# Designing a minibinder against putative comE operon protein 2

A methionine on one of the target's helices, met by side chains from two binder helices, marks this site on putative comE operon protein 2 from unclassified Clostridia. All structures and effects described here are computed predictions, untested by experiment.

Target sequence: MSEGEFYLMKKIDRAKTQRPSWDEYFMAITEMVATRSTCLRRKVGAVLVLDNRILATGYNGSPSGLKHCEEVGCIRQEREIESGRDLHLCRGAHAEANLITQCAKFGIRAEGSTLYVNTSPCSLCMKLLVNVGIKKIVYRELYQDKLALEIAEEAGIEMKKFIEED

Starting binder, 80 residues in three helices: DLEEILEEMIEELTEDAQRIAREGPPKKEERERIEASLDAAEAFLVALVEQFFNYGEADRLMVNRYRMIQELKEFLEENR

That methionine is target Met32, and binder Val46, Val49 and Tyr66 rest against it. Each step edits the working design, the best binder so far. Edited residues always belong to the binder.

## Step 1

Do histidine in place of Arg22 and tryptophan in place of Phe75 compromise predicted recognition of the target?

Result: Yes, severely. Arg22, in helix 1, forms a salt bridge with target Glu5, and Phe75, in helix 3, packs against target Leu8. The variant has no reliable pose. Lost charge or added bulk could be responsible.

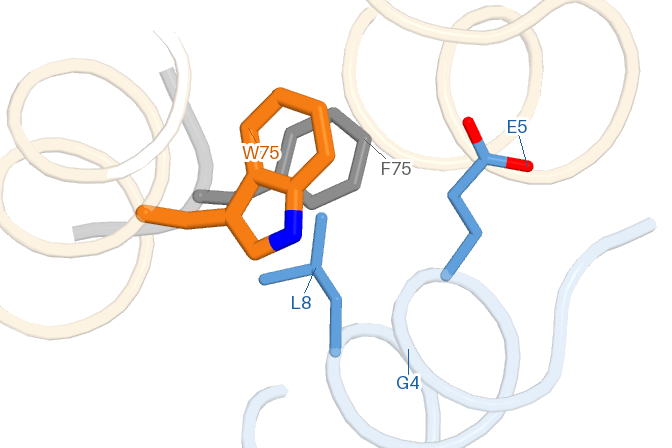
Tryptophan in place of Phe75 near target Gly4, Glu5 and Leu8, with the old side chain gray, the new one orange and target residues blue. Each close-up shows one of several predicted models, with close polar atoms joined by dashes; the description keeps to bonds found in a majority of the models.

## Step 2

Is tyrosine in place of Phe53 predicted to be affinity-enhancing, affinity-reducing or neutral?

Result: Strongly affinity-reducing in the model. Phe53, in helix 2, only grazes target Ile54, yet one added hydroxyl leaves the binder without a dependable placement. So slight a contact does not explain the loss.

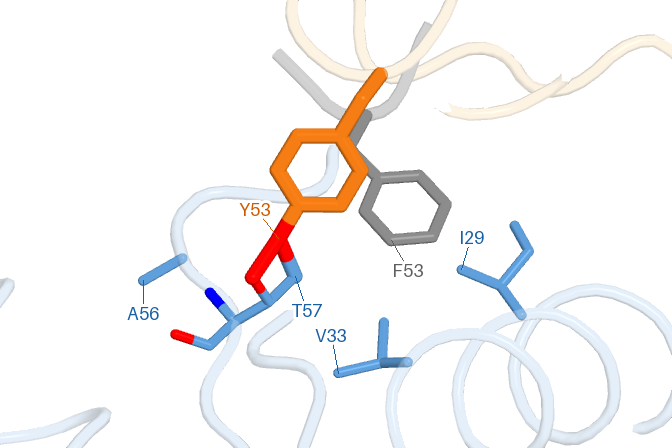
Tyrosine in place of Phe53, with target Ile29, Val33, Ala56 and Thr57.

## Step 3

What does methionine in place of Phe75 do to predicted complex formation?

Result: Complex formation is predicted to be heavily disfavoured. The pose becomes uncertain although methionine is also hydrophobic, which suggests that the ring's shape matters against target Leu8.

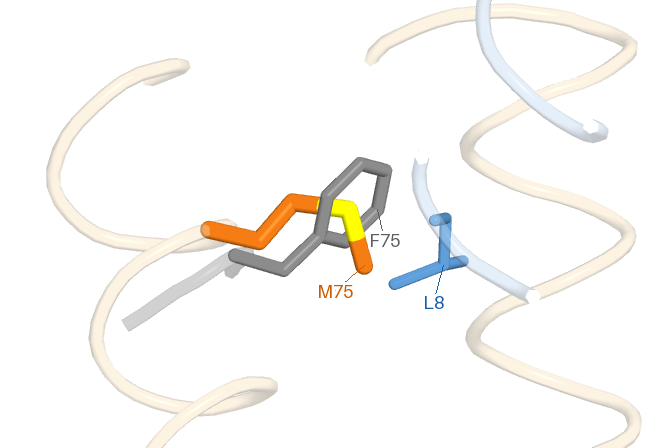
Methionine in place of Phe75 beside target Leu8, with the variant laid onto the earlier pose.

## Step 4

True or false: asparagine in place of Val46 and histidine in place of Arg67 change predicted binding very little.

Result: False; predicted binding deteriorates. Val46, in helix 2, packs against target Met32, which polar asparagine only brushes. Position 67, in helix 3, makes marginal contacts either way. Thinner hydrophobic cover on the methionine is a plausible cause, though neither edit is tried alone.

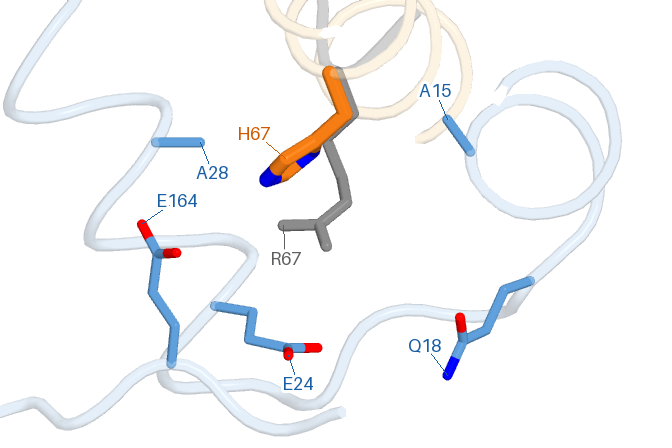
Histidine in place of Arg67, with target Ala15, Gln18, Glu24 and Ala28.

## Step 5

With alanine in place of Arg60 and leucine in place of Phe75, is the binder expected to hold on more tightly?

Result: Seemingly not; its modelled grip loosens greatly, and no trustworthy pose emerges. Arg60, in helix 3, lies against target Arg19 and Pro20. Alanine removes a like-charge pairing but also most of the side chain, while leucine removes the ring beside target Leu8. Either loss could matter.

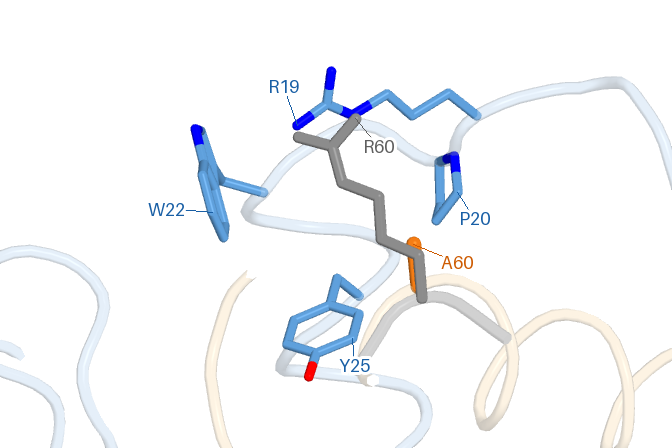
Alanine in place of Arg60, with target Arg19, Pro20, Trp22 and Tyr25.

## Step 6

Do histidine in place of Phe53 and asparagine in place of Arg67 improve predicted affinity?

Result: No, predicted affinity drops sharply, and the placement is unreliable. Both original residues touch the target only lightly, so their contacts explain little. As in step 2, a more polar ring at 53 accompanies the loss.

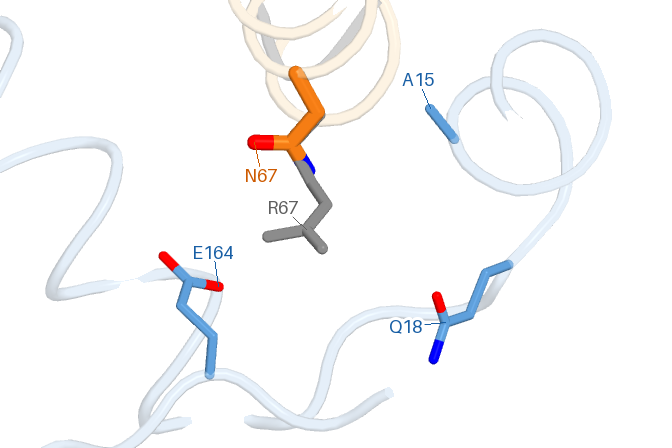
Asparagine in place of Arg67 near target Ala15, Gln18 and Glu164, with the variant laid onto the earlier pose.

## Step 7

Do aspartate in place of Asn64 and methionine in place of Glu71, both in helix 3, compromise predicted recognition?

Result: Yes, badly, leaving no credible pose. Asn64 hydrogen-bonds to the backbone of target Lys16, while Glu71 skims target Lys11, Ile12 and Ala15. Aspartate lacks asparagine's hydrogen-bond donor, which may matter, but the two effects cannot be separated.

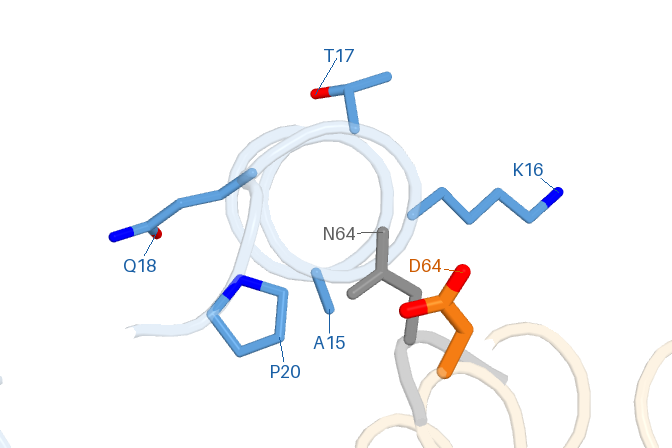
Aspartate in place of Asn64, with target Ala15, Lys16, Thr17 and Gln18.

## Step 8

How would you classify aspartate in place of Glu57 with isoleucine in place of Glu71: affinity-enhancing, affinity-reducing or neutral?

Result: Predicted to be strongly affinity-enhancing, and both edits enter the working design. Ile71 packs against target Lys11 and Ile12, which glutamate only skimmed, and binder Met68 also settles against that isoleucine. Loop residue 57 goes from grazing target Tyr25 to no lasting contact. The hydrophobic packing is the likelier explanation, though it is not isolated.

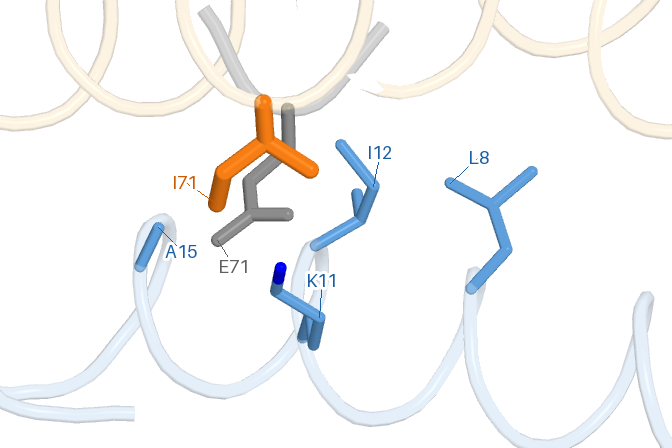
Isoleucine in place of Glu71, with target Leu8, Lys11, Ile12 and Ala15.

## Step 9

How do methionine in place of Val63 and isoleucine in place of Tyr66, both in helix 3, affect predicted complex formation?

Result: It is predicted to be greatly disfavoured. Position 63 keeps target Tyr25 but loses Pro20, and position 66 keeps target Met32 but trades Glu31 for Ala28. Binder Val49, Phe53 and Met68 lose packing against target Met32, Ile29 and Ala15, respectively. Despite new contacts elsewhere, the altered shapes seem to unsettle the fit.

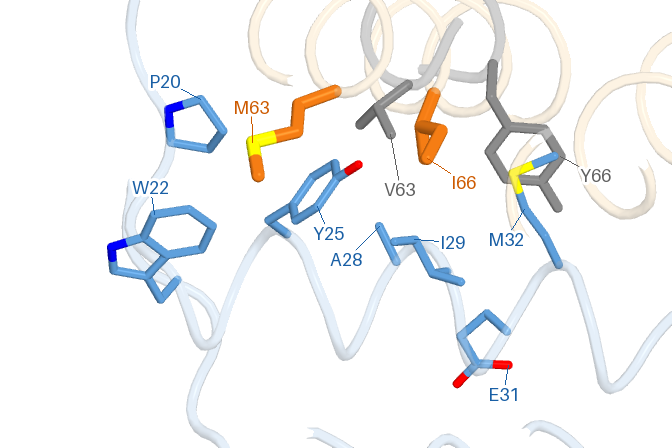
Methionine in place of Val63 and isoleucine in place of Tyr66, with target Pro20, Tyr25, Ala28, Glu31 and Met32.

## Step 10

True or false: tryptophan in place of Tyr66 changes predicted binding very little.

Result: False; predicted binding improves, and Trp66 is carried forward. It retains tyrosine's contacts with target Glu31 and Met32 and adds Ala28 and Thr35. The broader ring appears to cover more of this helix face.

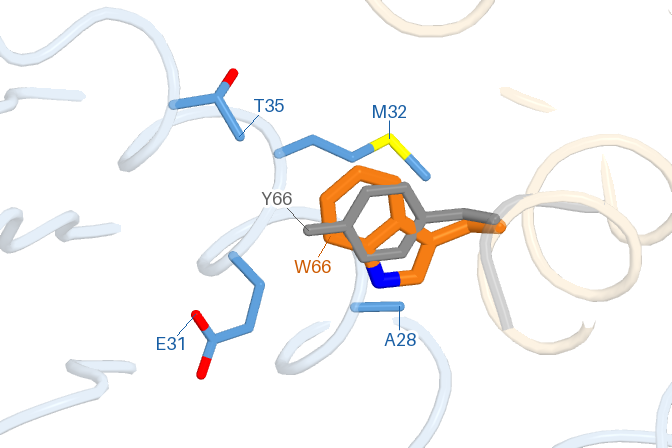
Tryptophan in place of Tyr66, with target Ala28, Glu31, Met32 and Thr35.

## Step 11

Do valine in place of Arg22 and leucine in place of Gly56 tighten the modelled grip?

Result: Seemingly not; the predicted grip loosens. Valine cannot form the salt bridge with target Glu5 and hardly reaches it. Loop residue Leu56 gains a backbone hydrogen bond to target Tyr25, apparently too little to compensate.

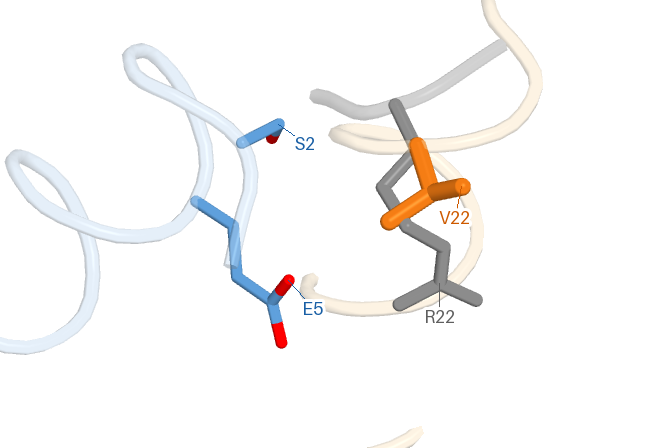
Valine in place of Arg22, with target Ser2 and Glu5.

## Step 12

Does predicted affinity improve with glutamate in place of Tyr55 and leucine in place of Phe75?

Result: No, it falls steeply in the model. Loop residue Tyr55 packs against target Ile29, Val33 and Thr57, whereas glutamate finds no stable contact. Binder Leu45 also leaves target Met32. Leu75 still reaches target Leu8, so the lost tyrosine is suspect, though earlier variants lacking Phe75 also fare poorly.

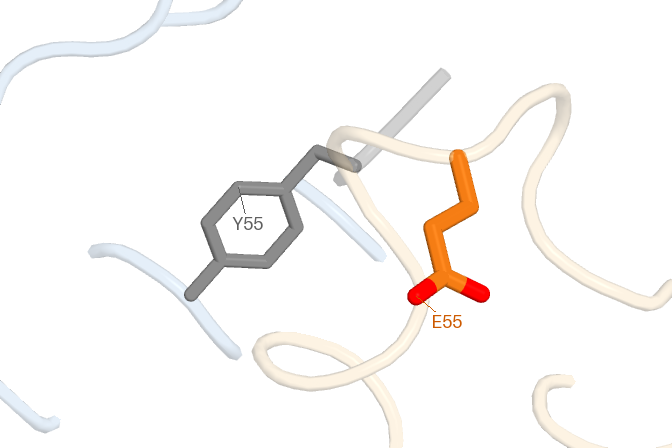
Glutamate in place of Tyr55, with the old binder laid onto the new pose and no target residue close enough to draw.

## Step 13

Do methionine in place of Gln18 and tyrosine in place of Arg60 compromise predicted recognition?

Result: No, predicted recognition improves, and both join the working design. Met18, in helix 1, gives up a hydrogen bond to target Glu5 but keeps packing on Glu5 and Met9 and adds Leu8. Binder Thr14 loses target Met9. Tyr60 covers target Arg19 and Pro20 without bringing a positive charge. Either edit could supply the gain.

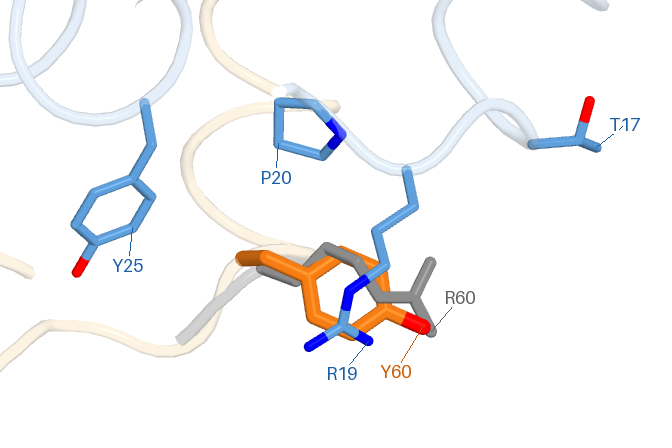
Tyrosine in place of Arg60, with target Thr17, Arg19, Pro20 and Tyr25.

## Step 14

Is asparagine in place of Glu50 with glutamine in place of Leu72 affinity-enhancing, affinity-reducing or neutral?

Result: Predicted to be affinity-reducing. Helix 2 loses the salt bridge from Glu50 to target Arg36. In helix 3, Gln72 still meets target Ile12, but with a polar side chain, and binder Met68 loses that contact. New contacts from binder Tyr60 and Asn64 apparently do not offset these changes.

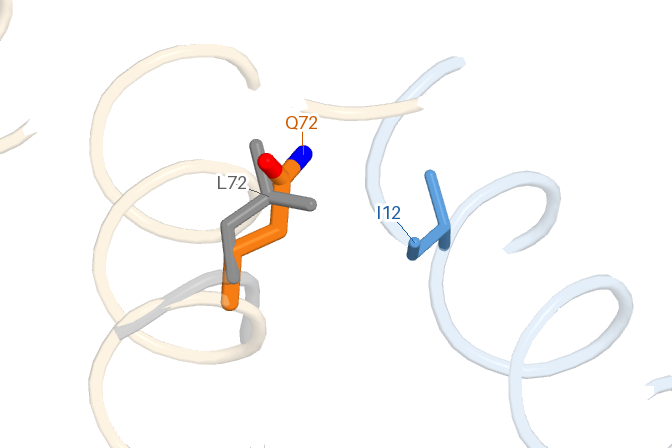
Glutamine in place of Leu72, beside target Ile12.

## Step 15

What is the predicted effect on complex formation of glutamate in place of Asp57 and tyrosine in place of Trp66?

Result: Complex formation is predicted to be disfavoured. Glu57 gains a salt bridge with target Arg19 and packs on target Trp22, but Tyr66 loses target Ala28. Step 10 suggests that the smaller ring is the costly edit.

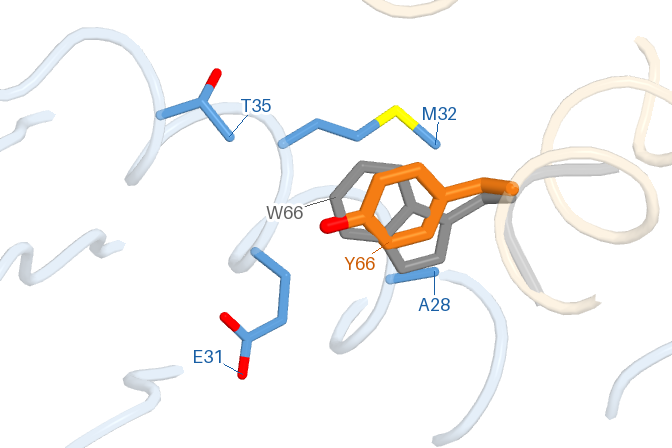
Tyrosine in place of Trp66, with target Ala28, Glu31, Met32 and Thr35.

## Step 16

True or false: glutamine in place of Asp57 changes predicted binding very little.

Result: True in the model, and the working design keeps Asp57. Glutamine packs against target Trp22 and Tyr25, where aspartate makes only glancing contacts nearby. Extra contact from this loop position brings no evident benefit.

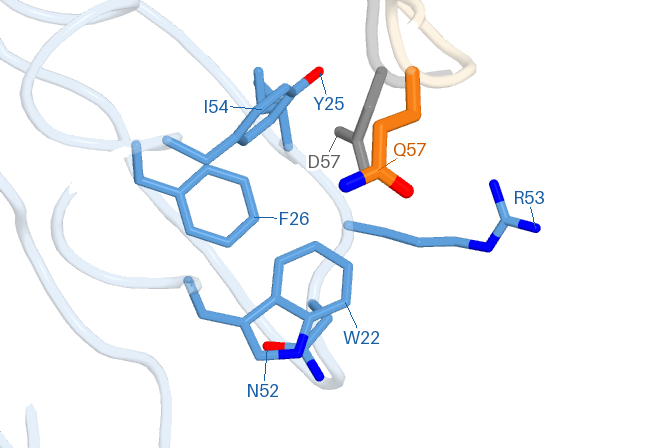
Glutamine in place of Asp57, with target Trp22, Tyr25, Asn52, Arg53 and Ile54.

## Step 17

With leucine in place of Tyr60 and isoleucine in place of Val63, is the binder expected to hold on more tightly?

Result: Seemingly not; its predicted hold weakens. Leu60 keeps target Pro20 but exchanges Arg19 for Tyr25. Ile63 meets the same target residues as valine: Pro20, Tyr25 and Ala28. Although binder Arg67 gains contacts, the missing ring or the extra bulk at 63 may worsen the fit.

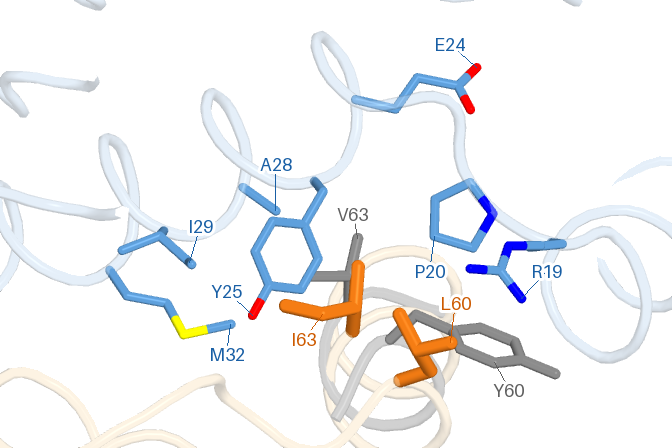
Leucine in place of Tyr60 and isoleucine in place of Val63, with target Arg19, Pro20, Tyr25 and Ala28.

## Step 18

Does asparagine in place of Val63 improve predicted affinity?

Result: No, predicted affinity drops greatly. Asparagine keeps target Pro20 and Tyr25 and hydrogen-bonds to the tyrosine's backbone, but loses target Ala28. One new hydrogen bond probably cannot repay the cost of putting a polar amide in this hydrophobic spot.

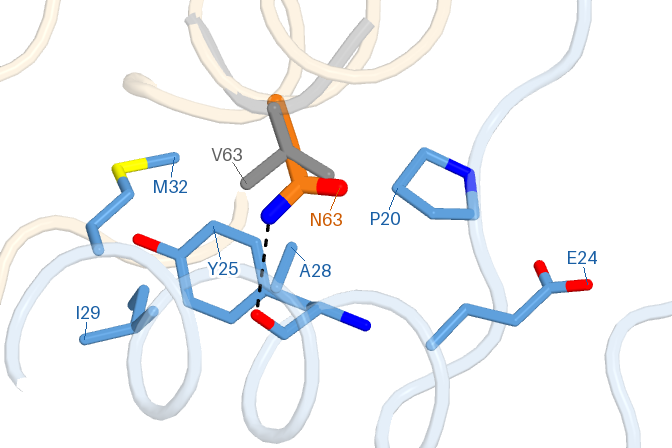
Asparagine in place of Val63, with target Pro20, Tyr25, Ala28 and Ile29.

## The final design

The best design is the one from step 13, carrying Met18, Asp57, Tyr60, Trp66 and Ile71. It is predicted to bind far better than the starting binder, with a confidently modelled interface.

Final sequence: DLEEILEEMIEELTEDAMRIAREGPPKKEERERIEASLDAAEAFLVALVEQFFNYGDADYLMVNRWRMIQILKEFLEENR

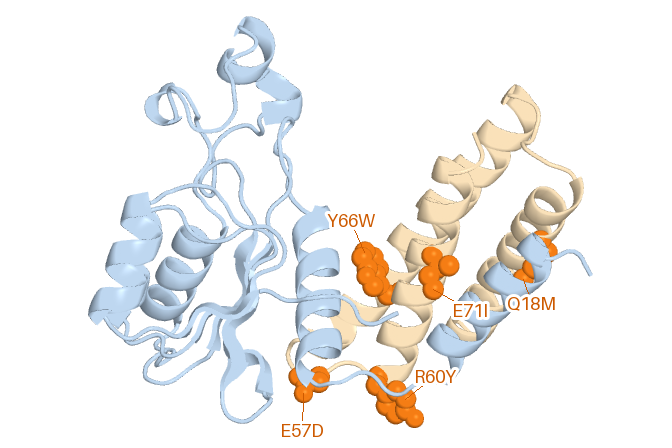
The final complex, with the target pale blue, the binder pale orange and side chains that differ from the start as orange spheres.

## What this target wants

The predictions favour hydrophobic cover on two target patches. Around target Met32, they favour binder Leu45, Val46, Val49 and a broad ring, Trp66, with Phe53 against target Ile29 and Val33 and compact Val63 against target Pro20, Tyr25 and Ala28. Along the target helix bearing Leu8 and Ile12, they favour binder Met18, Met68, Ile71, Leu72 and Phe75.

The favoured design also keeps salt bridges from binder Arg22 to target Glu5 and from binder Glu50 to target Arg36, a hydrogen bond from binder Asn64 to the target Lys16 backbone, and uncharged Tyr60 beside target Arg19. Binder position 57 accepts aspartate or glutamine.

Single edits argue most directly against tyrosine at binder position 53, asparagine at 63 and methionine at 75. Paired edits suggest, less certainly, avoiding the loss of either salt bridge or of binder Tyr55, and keeping polar side chains out of positions 46 and 72.